Mutating an antibody Fv against BlaI

The target, the bacterial transcriptional regulator BlaI: MAKSETKRPTDAELEILRVLWDRGPCTVRDVLDELSRTRDIGYTTVLKLMQIMTEKSLVARDESNRSHVYRACHKQGQTQRQLVADLMQRAFGGAADKLVMQALKLKKVSADDMAKIRKLLDDLED

The starting Fv, heavy and light variable domains: VH: EVQLQQSGAELVKPGSSVKISCKTSGDSGAQSFINWVKQSHGKSLEWIGNINDENGVARYNQKFKGKATLTVDKSSSTAYIQLNSLTSEDSAVYYCARTEYDIVGKKYPIIEYWGQGTTLTVSS VL: DIVMTQSPASLSASVGDTVTITCRASEFIDNFLTWYQQKQGGSPQLLVYAASSLADAVPSRFSGSGSGTQFSLKINRLQPEDFGTYYCQHYRSYPYAFGGGTKLEIK

Structure prediction before any mutation:
Amino acid sequence: MAKSETKRPTDAELEILRVLWDRGPCTVRDVLDELSRTRDIGYTTVLKLMQIMTEKSLVARDESNRSHVYRACHKQGQTQRQLVADLMQRAFGGAADKLVMQALKLKKVSADDMAKIRKLLDDLED
Amino acid sequence: EVQLQQSGAELVKPGSSVKISCKTSGDSGAQSFINWVKQSHGKSLEWIGNINDENGVARYNQKFKGKATLTVDKSSSTAYIQLNSLTSEDSAVYYCARTEYDIVGKKYPIIEYWGQGTTLTVSS
Amino acid sequence: DIVMTQSPASLSASVGDTVTITCRASEFIDNFLTWYQQKQGGSPQLLVYAASSLADAVPSRFSGSGSGTQFSLKINRLQPEDFGTYYCQHYRSYPYAFGGGTKLEIK
């Protein structure tokens, strides 16, 4: 496969992307404030990650302000679908049913979640 | 052309709850947040909070935590605000308003498109 | 929380006048500021974003300026359709906040 791992965010990069998807555009300080709620992480580390993510085109930087503002380059759903597609090919041989079965086994599905899943399946079958 | 259509005026009694809807149309693939804004008589505007219309993550002005609950139904492109334990101080016009942020190039998460407003009257 | 202080609260002017409305932020907000116009019976409408960028279809007689904590909206050669209420709003950080409004009335 010529490009098997292009555009895959690392776990740390995905954590930053989740902040950006949830809040919208952020400075490094804004991201640091969110991440510091659950882990010990420094400003310099977040800055380096966001600079690397800019070089990888995972985020875009707006330099028109005193503090640079970063935004995610892709919508959350787009990144999630890309990660699922990669996992499906690399670990499940393209077998979507096997991937879905394993996902359902990881946690108990609530009645609300089950109803949403049933609706999605109905919509896909047309 | 983005349009936001809000549900109609509400007249309710103190202590009750109300749910106001905001349906969007004409949207494209940009990141989008639905903001809710309260306008009290005498012209003051207060930002209540916003909600990401893709993943349903909401943020609130602390003044409205416990008073307001924001939700979305992505399948119907409809956002909601529920207001609880209503008092006369909650009588106001409530707007939904959309922040659209183009992933590729738009620079700022501004509140750009506004619904027509929903008048809420809380009286005995 | 960042507080926006807007002045004057009301202003009387004649068609053809030039007016200036000001807005001060309690903290540094760079240029993360919008101006809105609300005509009687209508919803707020965007005039300016990023302190000085005109929104689409806004006449060039409107201009925004400022950065940091001090901002102004200038309206040259007032037209009858310009009367209404004007609001500044910051979007630097949550929560967002509006100024108290400036009612622009015909003299």

Numbering runs sequentially along each chain. Antibody residues are marked heavy or light, and all others belong to the target.

The site joins a helix end and loop, W21 to P25, with a strand and loop region around S64 to R71 and the stretch from K75 to G77. Heavy F33 lies against D22, R23 and G24, while heavy Y101 and heavy P109 meet P25. The light chain reaches R23, D30, N65, R66 and V69. Every structure and binding outcome here is computed, not measured. Each mutant is built on and compared with the current lead, initially the starting Fv.

The first mutant combines heavy A30F, I103F and K106L, and the predicted effect is negative. Heavy I103, in CDR-H3, had a backbone hydrogen bond to R71 and rested against C73, heavy A30 grazed K75, and heavy K106 had no lasting contact. The mutant cannot be placed reliably, so its contacts cannot single out a cause.

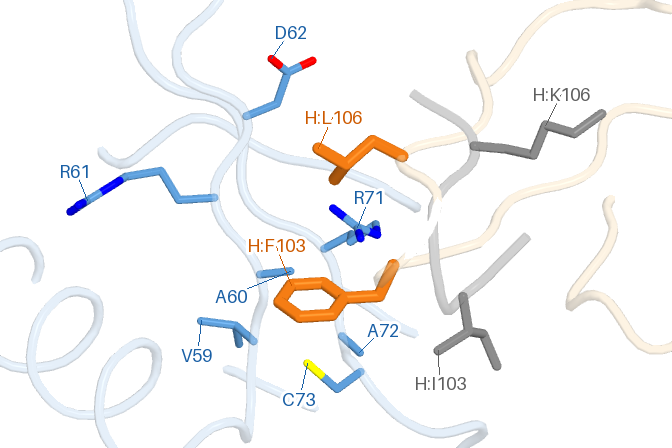
Heavy I103F and K106L overlaid on the earlier pose near target D62, R71 and C73, with old side chains gray, new ones orange and target residues blue. Each close-up shows one of several predicted models, with close polar atoms joined by dashes; the text follows the consensus of the predictions, so the two can differ.

Heavy S32T with I103F gives a predicted gain. Heavy position 32 stays off the target. Heavy F103 gives up the bond to R71 but lies along A72, C73, H74 and K75. The ring's broader surface plausibly helps, although the two mutations are not separated. Both enter the current lead.

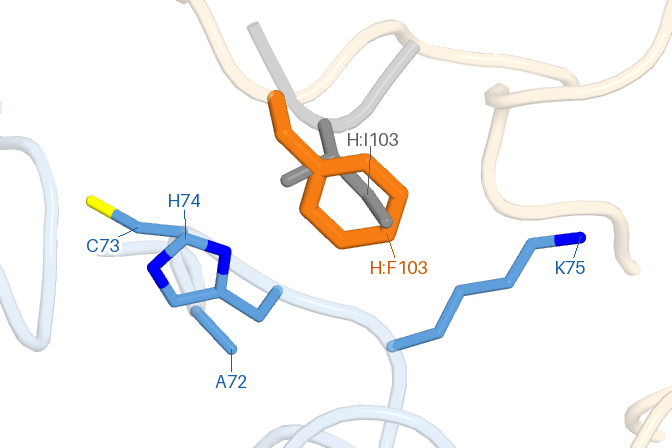
Heavy I103F beside target A72, C73, H74 and K75.

Heavy K106L alone is predicted to destabilize the complex severely. The lysine had no persistent partner and the mutant has no dependable pose, so contacts do not explain this. Perhaps CDR-H3 needs a charged, solvent-friendly residue here. The same mutation may account for the first mutant's loss.

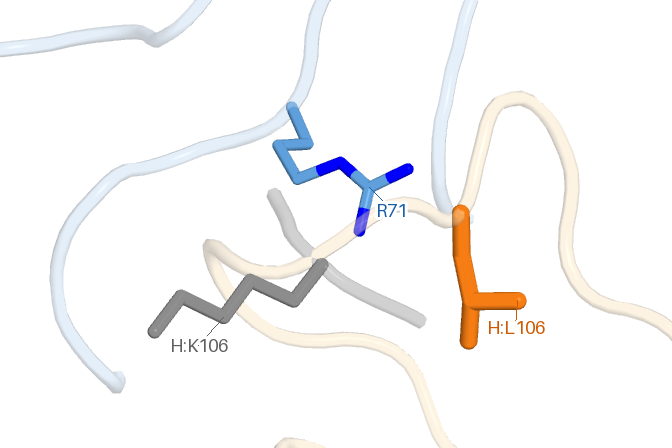
Heavy K106L overlaid on the earlier pose near target R71.

Heavy F33G and Y108V with light D30E bring a large predicted loss. Glycine removes the ring that covered D22, R23 and G24, a reasonable suspect. However, light D30 also bonded to the R66 backbone, and heavy Y108 skimmed D62 and S64. The new binding mode is too uncertain to divide the blame.

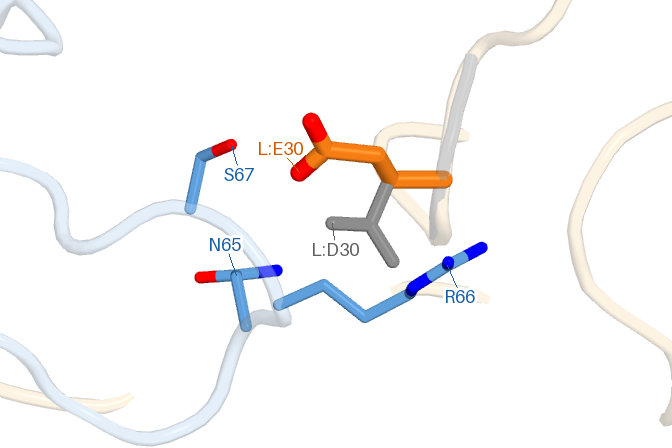
Light D30E overlaid on the earlier pose near target N65, R66 and S67.

Heavy F33R with R59K is predicted to diminish binding sharply, and no trustworthy pose emerges. Heavy R59 lay against R23 and formed a salt bridge with E34. Lysine keeps that charge, whereas heavy R33 puts a new positive charge where the ring met R23. Both losses involving heavy F33 suggest that the ring matters, though neither isolates it.

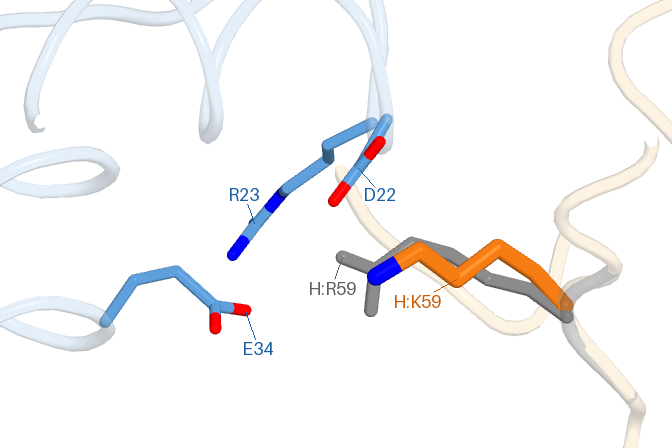
Heavy R59K overlaid on the earlier pose near target D22, R23 and E34.

For heavy V57N with light F28E, the predicted effect is negative. Heavy V57 sat against D22 and light F28 against R66. The replacements might seem suitable polar partners, but the model cannot place them with confidence. Nonpolar contact may be worth more here, even beside charged residues.

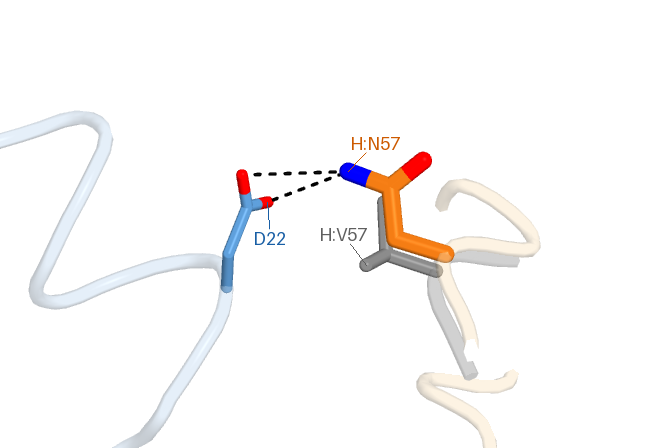
Heavy V57N beside target D22.

Heavy A30F alone is predicted to stabilize the complex. This CDR-H1 position trades a backbone hydrogen bond to K75 for a glancing contact, which hardly explains a gain. Elsewhere, heavy D102 acquires a salt bridge with R71 and heavy F103 leaves A72, so the benefit may be indirect. The mutation joins the current lead.

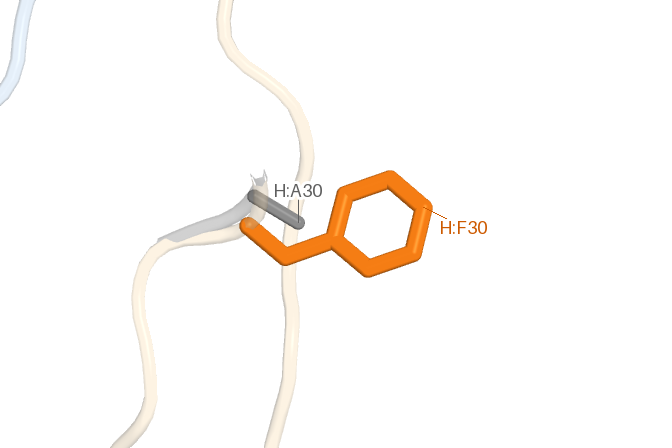
Heavy A30F, with no target residue close enough to be drawn.

Heavy A58T with I111K produces a predicted loss. Neither position holds the target before or after. Heavy Q31 gains bonds to the L20 and W21 backbone, and heavy Y108 meets R71, but heavy R59 leaves R23 and heavy Y101 leaves G24 and R71. Residues outside the interface may help position those within it.

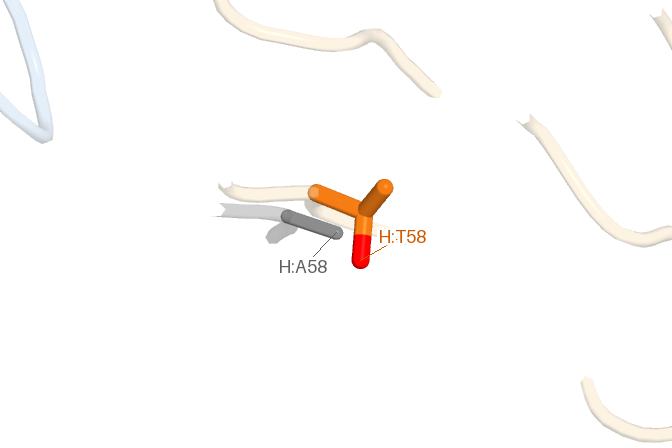
Heavy A58T, with no target residue within drawing range.

Heavy Y108L leaves predicted binding essentially unchanged. Tyrosine brushed D62 and S64, and leucine brushes D62 and R71. One marginal contact replaces another, and the current lead stays.

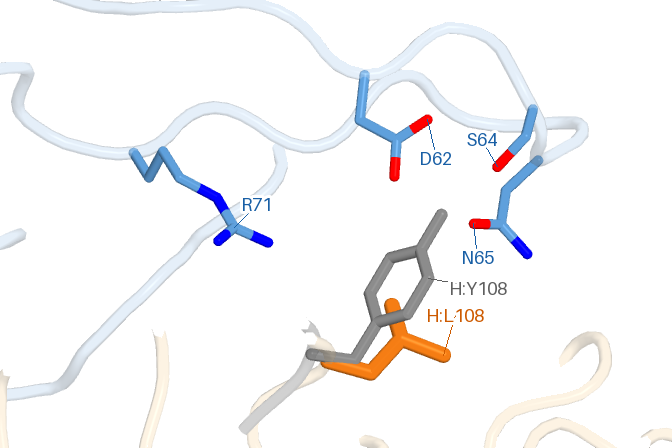
Heavy Y108L near target D62, S64, N65 and R71.

Heavy Y101W and K106L with light N31S are predicted to destabilize the complex greatly. Heavy Y101 covered G24, P25 and R71, heavy K106 just reached R71, and light N31 hydrogen-bonded to N65. The mutant's pose is unresolved. Because heavy K106L was damaging alone, this says little about the other mutations.

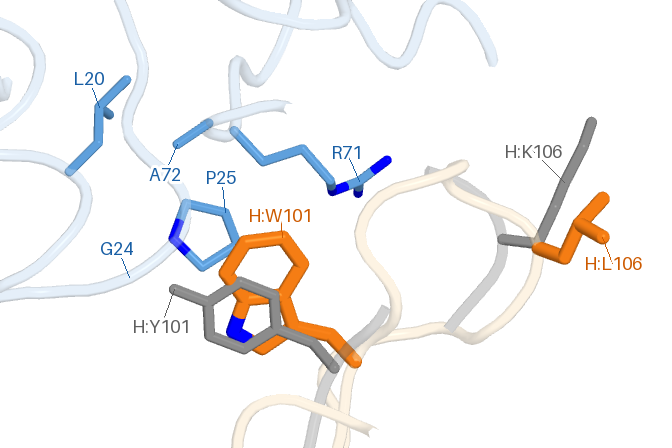
Heavy Y101W and K106L near target G24, P25 and R71.

Heavy Y108L with P109V is predicted to boost binding. The pose shifts: heavy V109 lets go of P25, while heavy L108 settles against P25 and D62 and makes a backbone hydrogen bond to D62. Heavy F30 now meets R71, A72 and C73, although heavy Y101 loses G24 and R71 and heavy E54 slips from K75. Since the leucine alone was neutral, removing the rigid proline may let the loop seat it. Both mutations enter the current lead.

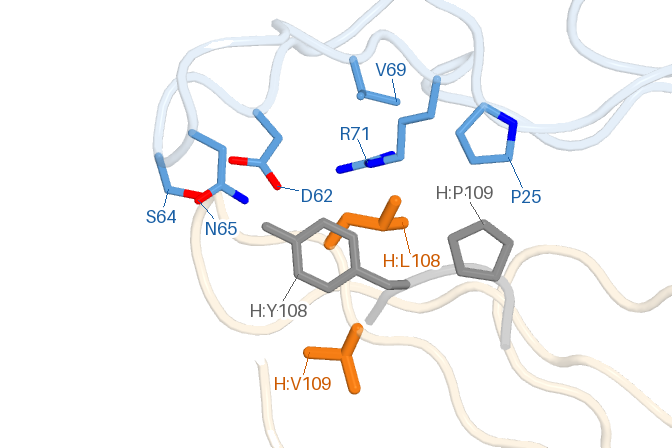
Heavy Y108L and P109V near target P25, D62, V69 and R71.

Heavy Y101D causes a large predicted loss. Tyrosine rested on P25, and the aspartate mutant finds no reliable placement. A short, charged side chain is probably a poor substitute for an aromatic face against the nonpolar proline ring.

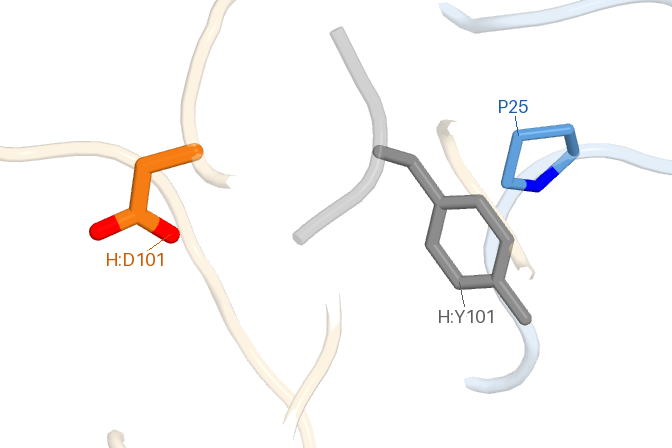
Heavy Y101D overlaid on the earlier pose near target P25.

With heavy R59Q and light A50Q, the predicted effect is neutral. Heavy Q59 loses the E34 salt bridge and only grazes R23, while light Q50 comes faintly into contact with D62 and N65. The bridge seems dispensable, unless the two mutations offset each other. Neither is kept.

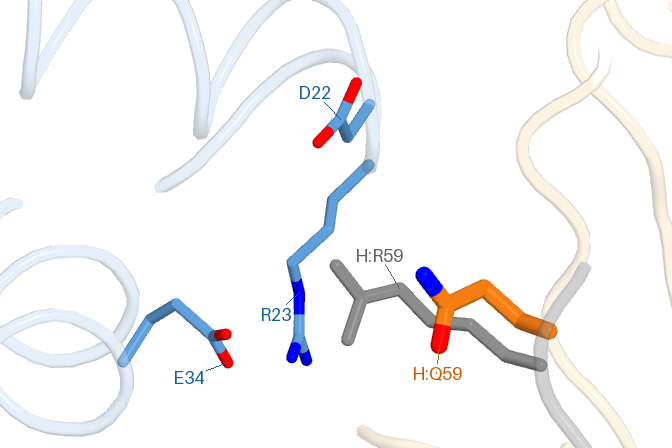
Heavy R59Q near target D22, R23 and E34.

Heavy E54F and L108I with light F28W make little predicted difference. Heavy F54 lies against Q76, G77 and Q80, and heavy I108 keeps the leucine's contacts while adding V69 and R71. However, light W28 loses a faint contact with R66, heavy F30 leaves A72 and C73, and heavy Q31 loses its bond to W21. Gains and losses may cancel, and the current lead stands.

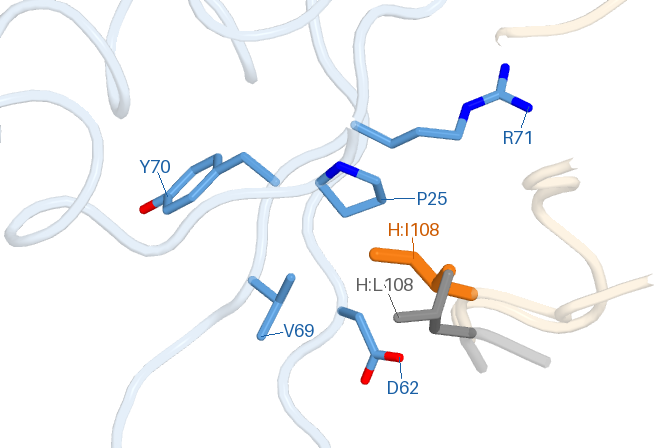
Heavy L108I near target P25, D62, V69 and R71.

Light Y94W has no appreciable predicted effect. Both rings lie against R23, so this CDR-L3 position appears to accept either. Heavy F103 gains A60 and R61 while heavy F30 loses A72, and the mutation is not retained.

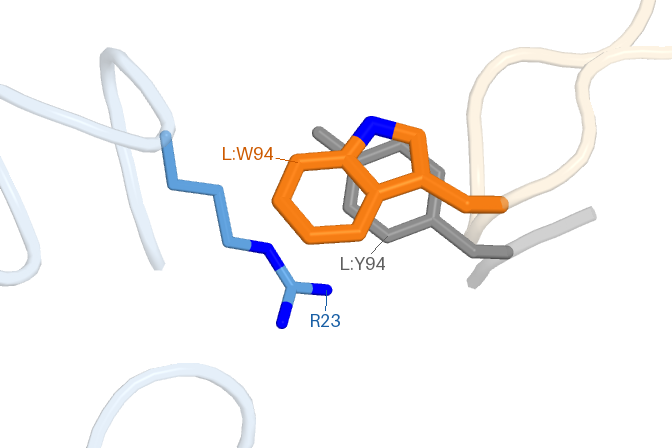
Light Y94W beside target R23.

Heavy G29S, N52G and Y101W together yield a predicted gain. Heavy W101 keeps the P25 contact and adds a backbone hydrogen bond to R71. Heavy G52 gives up a bond to the W21 backbone, and heavy S29, like the glycine, only skims K75. Heavy S28 and heavy E54 engage K75, the latter also bonding to the Q76 backbone, while heavy F30 withdraws from A72 to H74. Tryptophan plausibly suits P25, but no mutation can take sole credit. All three are kept.

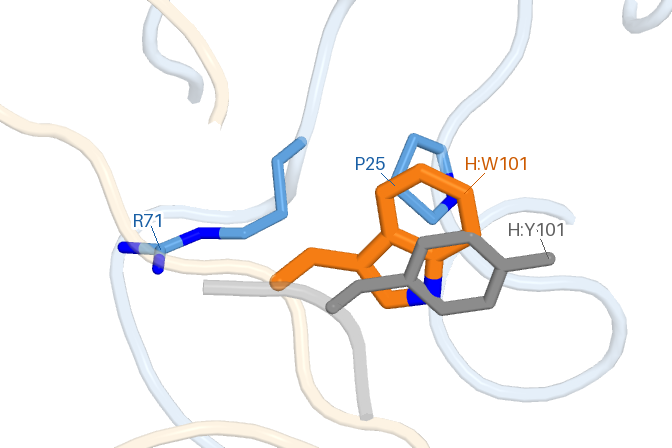
Heavy Y101W beside target P25 and R71.

This mutant is the best overall, with a large predicted gain over the start and an interface modelled with moderate confidence. It carries heavy G29S, A30F, S32T, N52G, Y101W, I103F, Y108L and P109V, with the light chain unchanged.

The final Fv: VH: EVQLQQSGAELVKPGSSVKISCKTSGDSSFQTFINWVKQSHGKSLEWIGNIGDENGVARYNQKFKGKATLTVDKSSSTAYIQLNSLTSEDSAVYYCARTEWDFVGKKLVIIEYWGQGTTLTVSS VL: DIVMTQSPASLSASVGDTVTITCRASEFIDNFLTWYQQKQGGSPQLLVYAASSLADAVPSRFSGSGSGTQFSLKINRLQPEDFGTYYCQHYRSYPYAFGGGTKLEIK

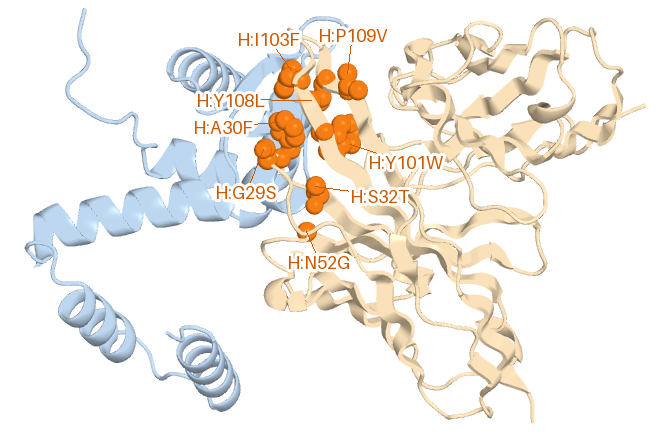
The whole final complex, with the target pale blue, the binder pale orange and side chains that differ from the start as orange spheres.

For this target, the predictions favor nonpolar side chains over P25 and the neighboring strands, supported by backbone hydrogen bonds. That means an aromatic at heavy 101 against P25, and leucine or isoleucine at heavy 108, with valine at heavy 109, reaching P25, D62, V69 and R71. Phenylalanine suits heavy 103, along A60 to D62 and R71, and heavy 30, beside R71. Around D22 to G24, the favored designs keep heavy F33, heavy V57 and an aromatic at light 94. They also retain polar anchors: heavy N55 to D22 and Q76, light N31 to N65, and light R92 to target D30.

The clearest things to avoid are aspartate at heavy 101 and leucine in place of heavy K106. Replacing heavy F33, making heavy V57 and light F28 polar, and altering heavy A58 and I111 are also disfavored, though only on evidence from combined mutations.